Target, the double-stranded RNA-binding (DRBM) domain of Chlamydia felis ribonuclease 3: NPKNRLQQLTQKQLRTLPVYQSTPWISPQGAPGYHIRVIVNDEIWGEGFALSKKEAEKLAAQEALDANDY

Starting binder, a 121-residue nanobody: QVQLQESGGGLVQPGGSLRLSCAASGFTFKDSVMSWVRQAPGEGREWVSVIGYSGRATYYVDSVKGRFTIARDNVKNTLYLLMDSLKSDDTAVYYCAKDEFIGGGLIPAYWGQGTQVTVSS

Predicted starting complex, target first:
Amino acid sequence: NPKNRLQQLTQKQLRTLPVYQSTPWISPQGAPGYHIRVIVNDEIWGEGFALSKKEAEKLAAQEALDANDY
Amino acid sequence: QVQLQESGGGLVQPGGSLRLSCAASGFTFKDSVMSWVRQAPGEGREWVSVIGYSGRATYYVDSVKGRFTIARDNVKNTLYLLMDSLKSDDTAVYYCAKDEFIGGGLIPAYWGQGTQVTVSS
């Protein structure tokens, strides 16, 4: 679960929690969806586009882990 | 004040490749979600792809997935569309677009003049 993994990483290494901010999004196919940004220490660490909020959050968390994998 | 100028279109054979570019000015490019939209003759506009702020979060319409790649350069304020394995159905005017939150959703809102892509043998 990338959200849990990101939370553990930021807690351990930075003593902070990720914050997820969502913006409603209309997908190219015309379906409602979400653009999610995950914020750590006031910086965008990842983002995701998906039709569900849960999936967009997972994509954003996974990007953050990939960009900051230690 | 949003200014978007597309380039890189042209005539290409089926199976060919093109790279489109879009020079952006008049707004903070790095803080904007950006898209490519196309319009074939006699058709409505079709949203092709969208890219997030960092350039790593992307989404594609199914008809181009695996063939087109959206990219951005936040230093040069330039949006790209790398088009491979082109088909005649890809013939269209391609527009660079800046997305905005309008009417309850993030959608393409400002457009350039467009660049023509023609795929024919």

The site lay across the target's β-strands, which carried His35, Arg37, Ile44, Glu47 and Phe49. Beside them were a loop bearing Trp25, Ile26 and Pro28, and a helix bearing Glu63. The nanobody's CDR2 reached across the strands to the helix, while CDR3 and framework Trp47 met the loop.

Numbering is sequential along each chain and follows no antibody scheme. All structures and binding outcomes here were predicted, not measured. Each trial made substitutions in the best binder so far, called the parent.

## Trial 1: positions 51 and 56

Ile51 to Val changed a residue that grazed target Phe49, and Arg56 to Trp one that lay against target Glu63 and Ala67. If tested, this pair should come out about level with the parent, which was kept. Trp56 added target Asp66 to its contacts, but covering more of the helix brought no evident benefit.

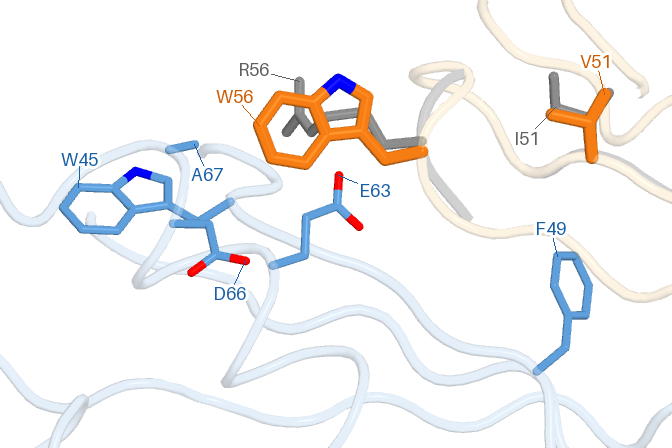
Arg56 to Trp and Ile51 to Val (old side chains gray, new orange), with target Phe49, Glu63, Asp66 and Ala67 in blue. Here and below, any dashes link polar atoms that lie close in one sampled model; the description keeps to bonds found in a majority of the models.

## Trial 2: positions 50 and 59

Val50 to Gly and Tyr59 to Gly replaced residues resting on target Trp25 and Phe49, with Tyr59 also reaching target Pro28. In predicted binding, the variant was far inferior to the parent. It could not be placed reliably on the target. Glycine probably left the aromatic rings uncovered and may have loosened CDR2.

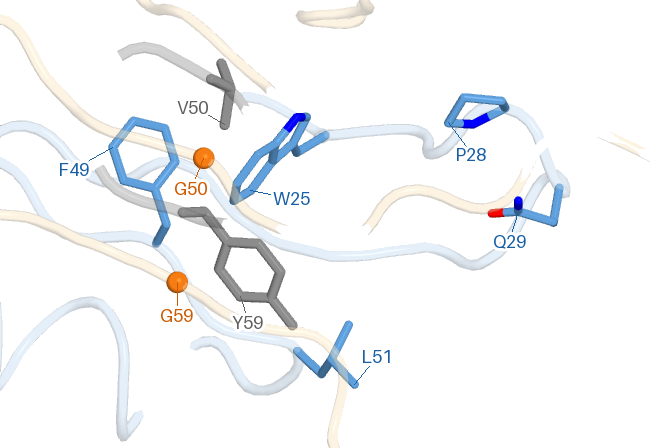
Tyr59 to Gly and Val50 to Gly, near target Trp25, Pro28 and Phe49.

## Trial 3: positions 50 and 59

Val50 to Leu and Tyr59 to His altered the same partners of target Trp25 and Phe49. This variant's modelled binding was far weaker than the parent's, again without a dependable placement. Leucine may have crowded the patch, or the smaller, more polar histidine may have covered it poorly.

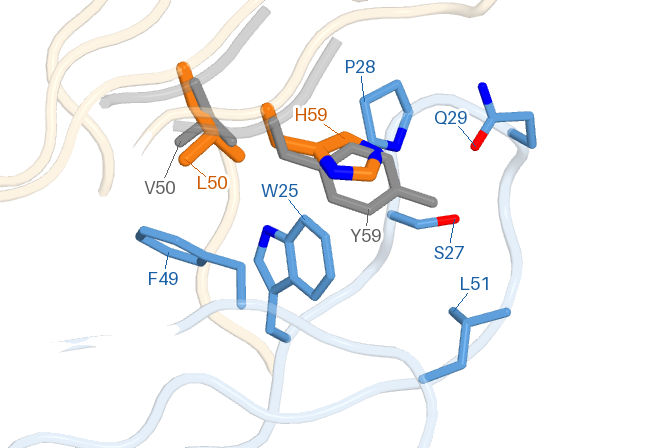
Tyr59 to His and Val50 to Leu, near target Trp25, Pro28 and Phe49.

## Trial 4: positions 54 and 56

Ser54 to Phe came with Arg56 to Tyr. The serine had hydrogen-bonded to target Glu47 and Glu63, and the arginine had leaned on the helix. Computed against the parent, the outcome was essentially flat. Phe54 kept the backbone bond to target Glu47 and met Ile44, while Tyr56 stayed on target Glu63. The serine hydroxyl thus seemed replaceable.

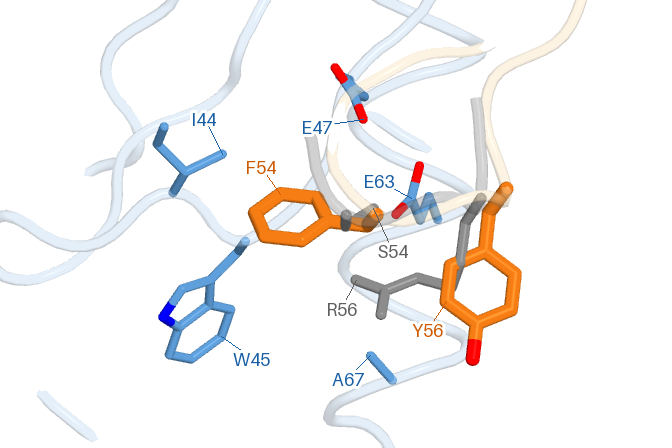
Ser54 to Phe and Arg56 to Tyr, with target Ile44, Glu47 and Glu63.

## Trial 5: positions 105 and 106

Gly105 to Ala was paired with Leu106 to Ile. The glycine had skimmed the target loop, while the leucine had contacted target Trp25 and His35 and bonded backbone to backbone with Pro24 and Ile26. In short, the prediction was little change.

Ala105 settled against target Pro24 and Ile26. Ile106 reached target Thr23 but lost the bond to Ile26, so gains and losses may have cancelled.

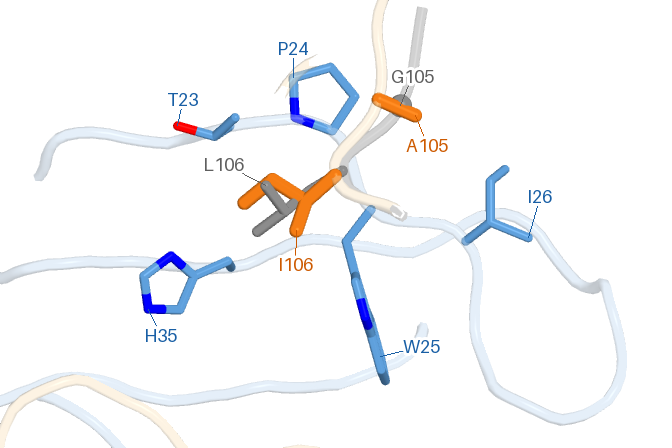
Leu106 to Ile and Gly105 to Ala, beside target Pro24, Trp25, Ile26 and His35.

## Trial 6: positions 53 and 54

Tyr53 to His and Ser54 to His changed neighbours that both hydrogen-bonded to target Glu47. The tyrosine had also covered target His35, Arg37 and Ile44. In a test, the variant would be expected to roughly match the parent. His53 held target Glu47 through backbone and side chain, and His54 bonded to the backbone of target Ile44, perhaps offsetting the reduced coverage.

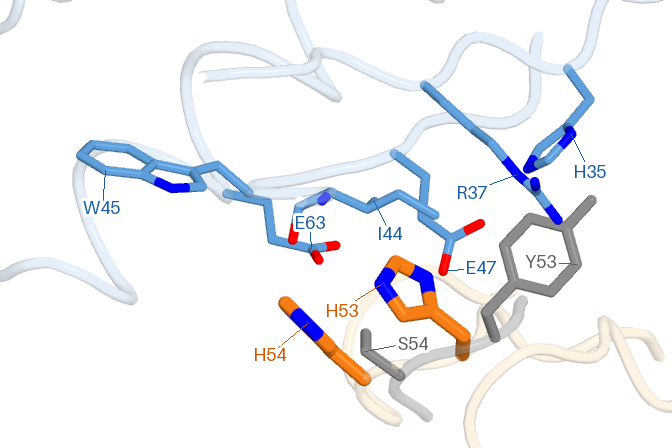
Tyr53 to His and Ser54 to His, with target His35, Arg37, Ile44 and Glu47.

## Trial 7: positions 33 and 105

Val33 to Leu lengthened a CDR1 residue touching target Phe49, and Gly105 to Lys added a side chain at the edge of the target loop. For binding, the pair was predicted to be superior, and it became the parent.

Leu33 spanned target His35 and Phe49, whereas Lys105 only brushed target Pro24. Leucine's longer reach was a plausible cause, though the two substitutions were not separated.

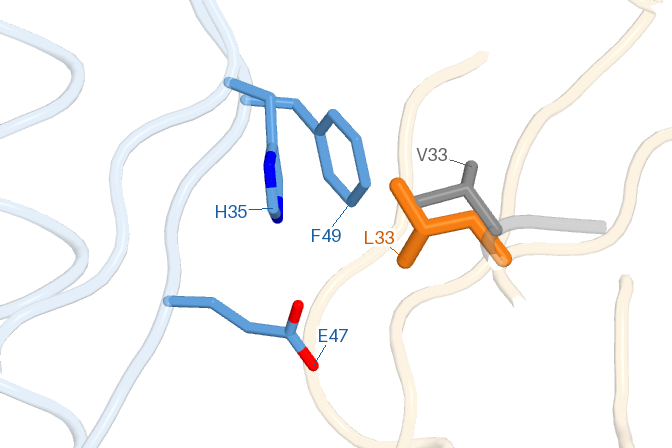
Val33 to Leu, with target His35, Glu47 and Phe49.

## Trial 8: positions 59 and 104

Tyr59 to Met accompanied Gly104 to Asn. In this parent the tyrosine touched target Trp25, Pro28, Phe49 and Leu51 and hydrogen-bonded to Gln29, while the glycine scarcely reached target Pro24. The variant's predicted binding was on par with the parent's, and it was set aside. Met59 lay on target Trp25, Phe49 and Ala50, suggesting that a flexible nonpolar chain could stand in for the ring. Asn104 remained peripheral.

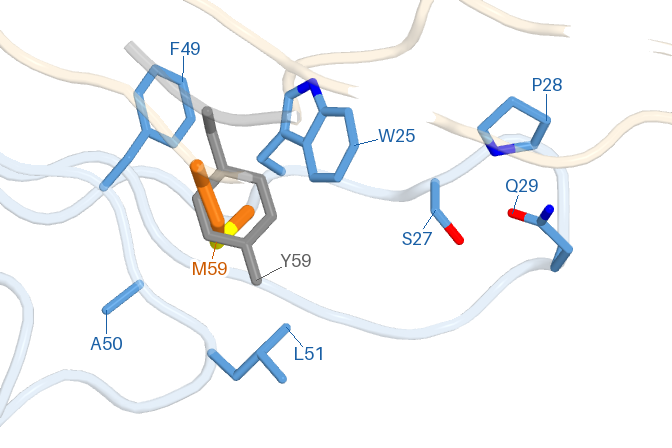
Tyr59 to Met, among target Trp25, Pro28, Phe49 and Ala50.

## Trial 9: positions 105 and 107

Lys105 to Gly reverted a residue that brushed target Pro24, and Ile107 to Arg replaced one that by now had no lasting contact. The computed outcome was positive for binding, and both were carried forward.

The new residues only skimmed the target loop, so their own contacts did not explain the gain. Elsewhere, binder Tyr53 regained target Arg37 and binder Phe101 regained target Pro24, possibly reflecting a small repositioning.

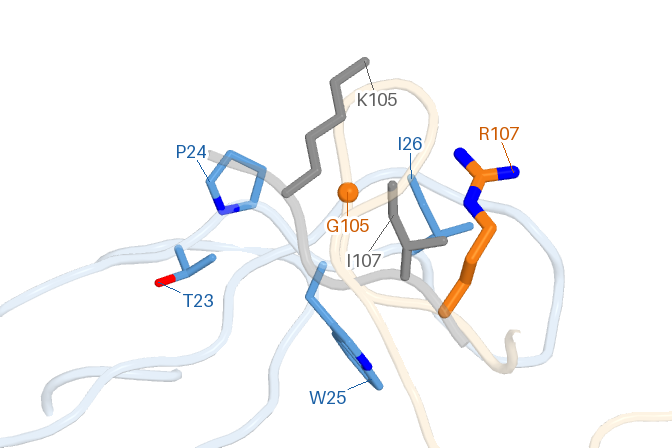
Lys105 to Gly and Ile107 to Arg, beside target Pro24, Trp25 and Ile26.

## Trial 10: positions 59 and 99

Tyr59 to Met returned, now with Asp99 to Leu. The tyrosine had covered target Trp25, Pro28 and Phe49 and bonded to Gln29, while the aspartate had no steady partner. The prediction, in brief, was better binding, and this variant became the parent.

Met59 met target Trp25, Phe49 and Ala50, and Leu99 joined it on Trp25. Binder framework residues Val37 and Arg45 reached target Pro28. Because the earlier pair containing Met59 had been neutral, exchanging a charge for a nonpolar chain beside the tryptophan was an attractive explanation, although no trial isolated it.

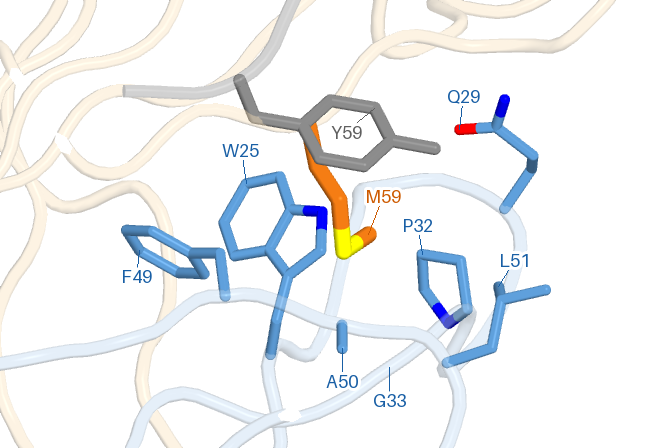
Tyr59 to Met, with target Trp25, Gln29, Phe49 and Ala50.

## Trial 11: positions 51 and 59

Ile51 to Asn changed a marginal contact with target Phe49, and Met59 to Gly removed the chain lying on target Trp25, Phe49 and Ala50. If tested, the variant should fall far behind the parent. No trustworthy arrangement emerged. As in trial 2, glycine probably uncovered the aromatic patch, and a polar residue at 51 may also have disturbed the nanobody's fold.

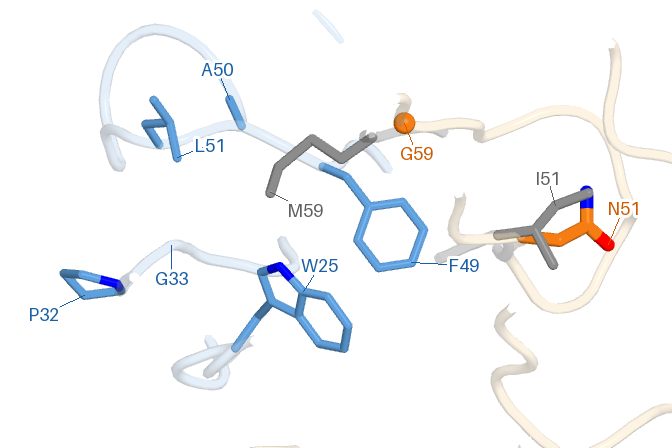
Met59 to Gly and Ile51 to Asn, near target Trp25, Phe49 and Ala50.

## Trial 12: positions 53 and 99

Tyr53 to Trp replaced a residue hydrogen-bonded to target Arg37 and Glu47, and Leu99 to Met one resting on target Trp25. In modelled binding, the pair made the nanobody far inferior to the parent. Trp53 spread onto target His35 and Ile44 but lost the Arg37 bond. Met99 still met target Trp25, although binder Pro108 no longer did. Either loss may have outweighed the added coverage.

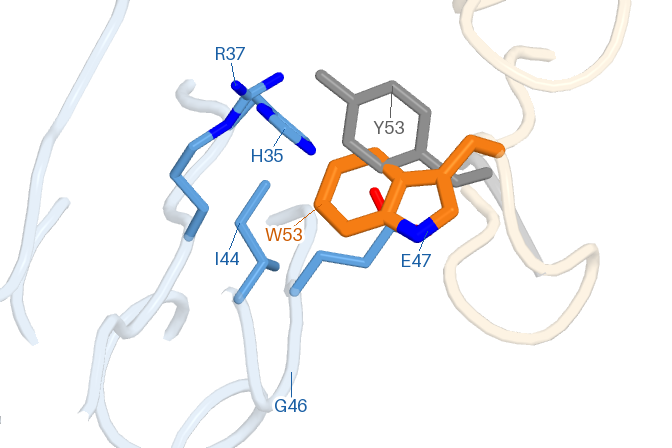
Tyr53 to Trp, with target His35, Arg37, Ile44 and Glu47.

## Trial 13: positions 33 and 54

Leu33 to Pro altered a contact with target His35, and Ser54 to Thr a residue whose backbone bonded to target Glu47. This variant's computed binding was about equal to that of the parent, which stayed. Thr54 preserved the bond, while Pro33 made no persistent contact. Binder Phe101 picked up target His35, perhaps compensating.

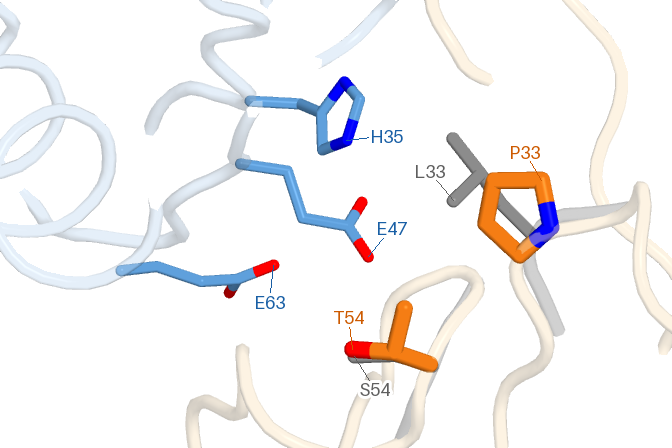
Ser54 to Thr and Leu33 to Pro, with target His35, Glu47 and Glu63.

## Trial 14: positions 99 and 101

Leu99 to Val and Phe101 to Met changed residues touching target Trp25 and Thr23, respectively. Computed against the parent, the outcome was negative for binding. Both new residues kept those partners, but binder Val37 and Arg45 left target Pro28. The shorter valine or the missing ring may have changed how the nanobody sat.

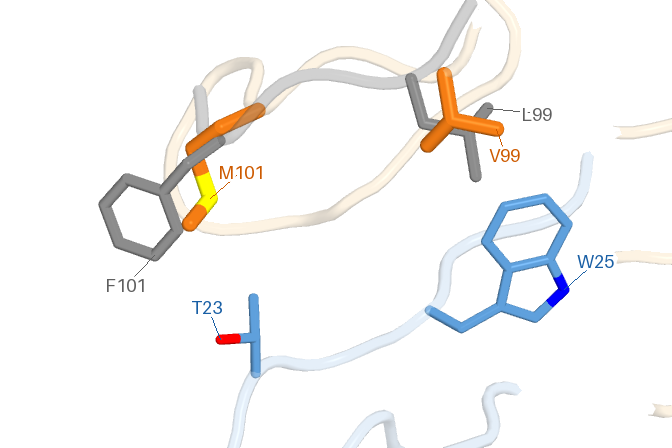
Phe101 to Met and Leu99 to Val, beside target Thr23 and Trp25.

## Trial 15: positions 51 and 59

Ile51 to Leu came with Met59 to Phe. The isoleucine had grazed target Phe49, and the methionine had spanned target Trp25, Phe49 and Ala50. Put briefly, much worse binding was predicted. Leu51 remained marginal, while Phe59 touched target Trp25 and Leu51 but left Phe49 and Ala50. Tyrosine had served here in earlier parents, so the problem may have been the ring's placement in this one.

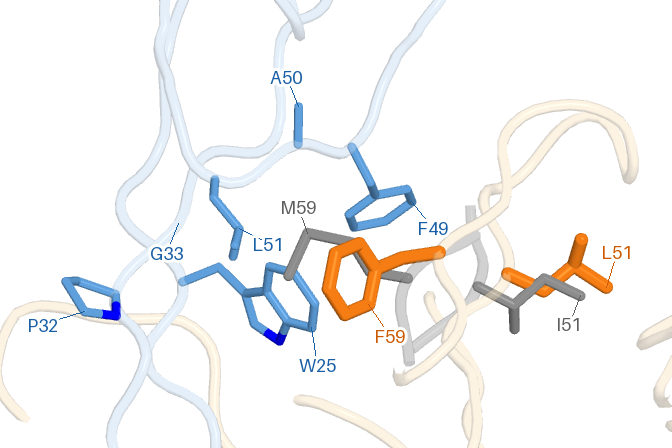
Met59 to Phe and Ile51 to Leu, with target Trp25, Phe49, Ala50 and Leu51.

## Trial 16: positions 59 and 99

Met59 to Ile and Leu99 to Ile changed two partners of target Trp25. If tested, this variant would be expected to trail the parent badly. Its position on the target was left uncertain. Isoleucine is nonpolar but branches next to the backbone, which suggested that shape mattered at one or both positions.

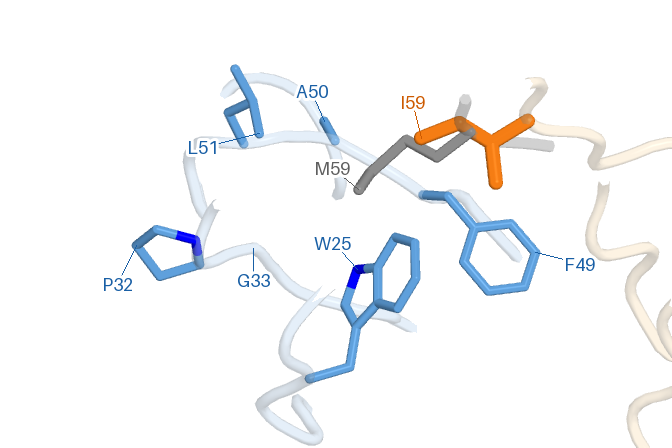
Met59 to Ile, near target Trp25, Phe49 and Ala50.

## Trial 17: positions 59 and 108

Met59 to Gln altered the residue over target Trp25, Phe49 and Ala50, and Pro108 to His one against target Trp25 and Pro28. For binding, the pair was predicted to be far inferior to the parent. Gln59 traded its nonpolar contacts for a hydrogen bond to the backbone of target Phe49, probably a poor exchange. His108 kept proline's partners and added target Ser27, but may have reshaped CDR3.

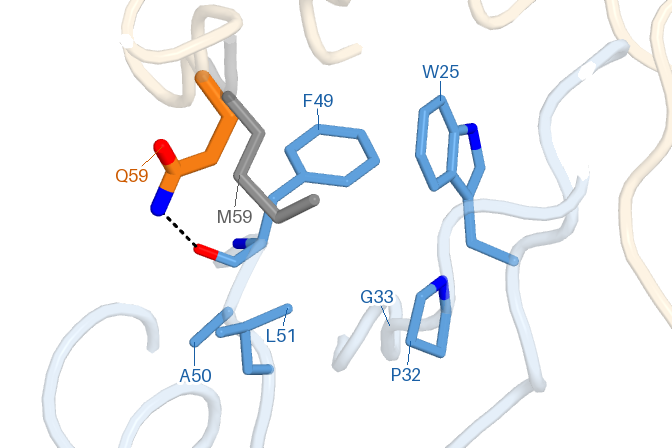
Met59 to Gln, with target Trp25, Phe49 and Ala50.

## Trial 18: positions 53 and 108

Tyr53 to Trp was combined with Pro108 to Phe. The tyrosine had bonded to target Arg37 and Glu47, and the proline had sat against target Trp25 and Pro28. Modelled binding was much weaker than the parent's. Trp53 held target Glu47 but lost Arg37. Phe108 contacted the target loop, while binder Leu99 came off target Trp25. Both Trp53 variants lacked the Arg37 bond, a possible shared cause, though each carried another substitution.

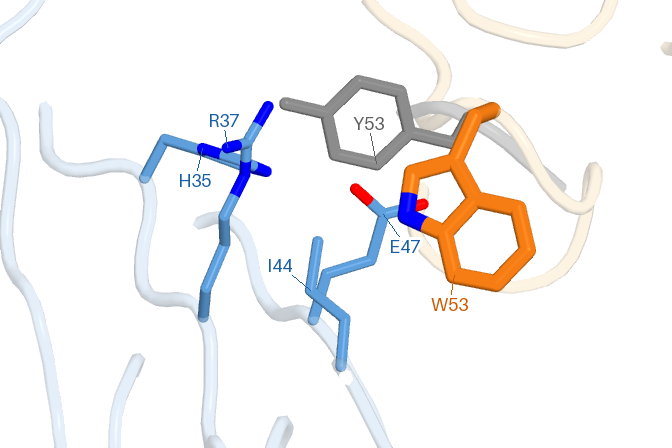
Tyr53 to Trp, beside target His35, Arg37, Ile44 and Glu47.

## Trial 19: positions 33 and 101

Leu33 to Val reverted the residue on target His35, and Phe101 to Tyr added a hydroxyl to the ring on target Thr23. The computed outcome was strongly negative relative to the parent. Val33 met target Phe49 instead, and Tyr101 stayed on Thr23. Pro33 had given up target His35 without penalty, so that loss alone was a weak explanation. It may have mattered more that binder Leu106 and Pro108 left target Phe49 and Trp25, respectively.

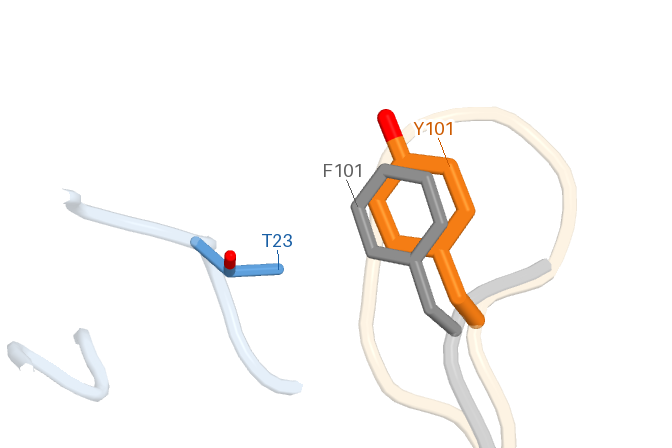
Phe101 to Tyr, beside target Thr23.

## The resulting design

The best design came from trial 10: QVQLQESGGGLVQPGGSLRLSCAASGFTFKDSLMSWVRQAPGEGREWVSVIGYSGRATMYVDSVKGRFTIARDNVKNTLYLLMDSLKSDDTAVYYCAKLEFIGGGLRPAYWGQGTQVTVSS

It carried Val33 to Leu, Tyr59 to Met, Asp99 to Leu and Ile107 to Arg. It was predicted to bind far better than the start, with moderate confidence in the modelled interface.

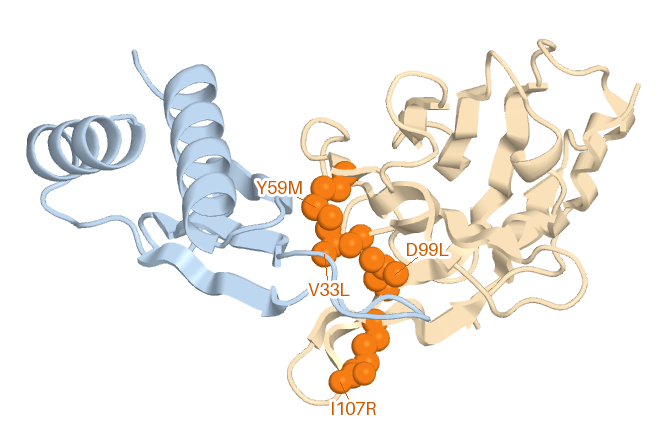
The final complex, with the target pale blue, the binder pale orange and the side chains that differ from the start as orange spheres.

## What this target wanted

The predictions favored well-fitted nonpolar cover over target Trp25 and Phe49. Binder Val50, Met59 and Leu106 touched both rings, while Trp47, Leu99 and Pro108 further enclosed the tryptophan. The favored combination was flexible methionine at 59 with leucine at 99, supported by Leu33 on target His35 and Phe101 on target Thr23. It also retained tyrosine at 53, bonded to target Arg37, along with backbone bonds from binder 53 and 54 to target Glu47 and from binder 106 to target Pro24 and Ile26.

Binder positions 54 and 56 appeared tolerant. The predictions disfavored variants with glycine, histidine, glutamine, isoleucine or phenylalanine at 59, tryptophan at 53, or replacements for Val50, Leu99, Phe101 or Pro108. Since substitutions came in pairs, these cautions applied most firmly to the combinations tried.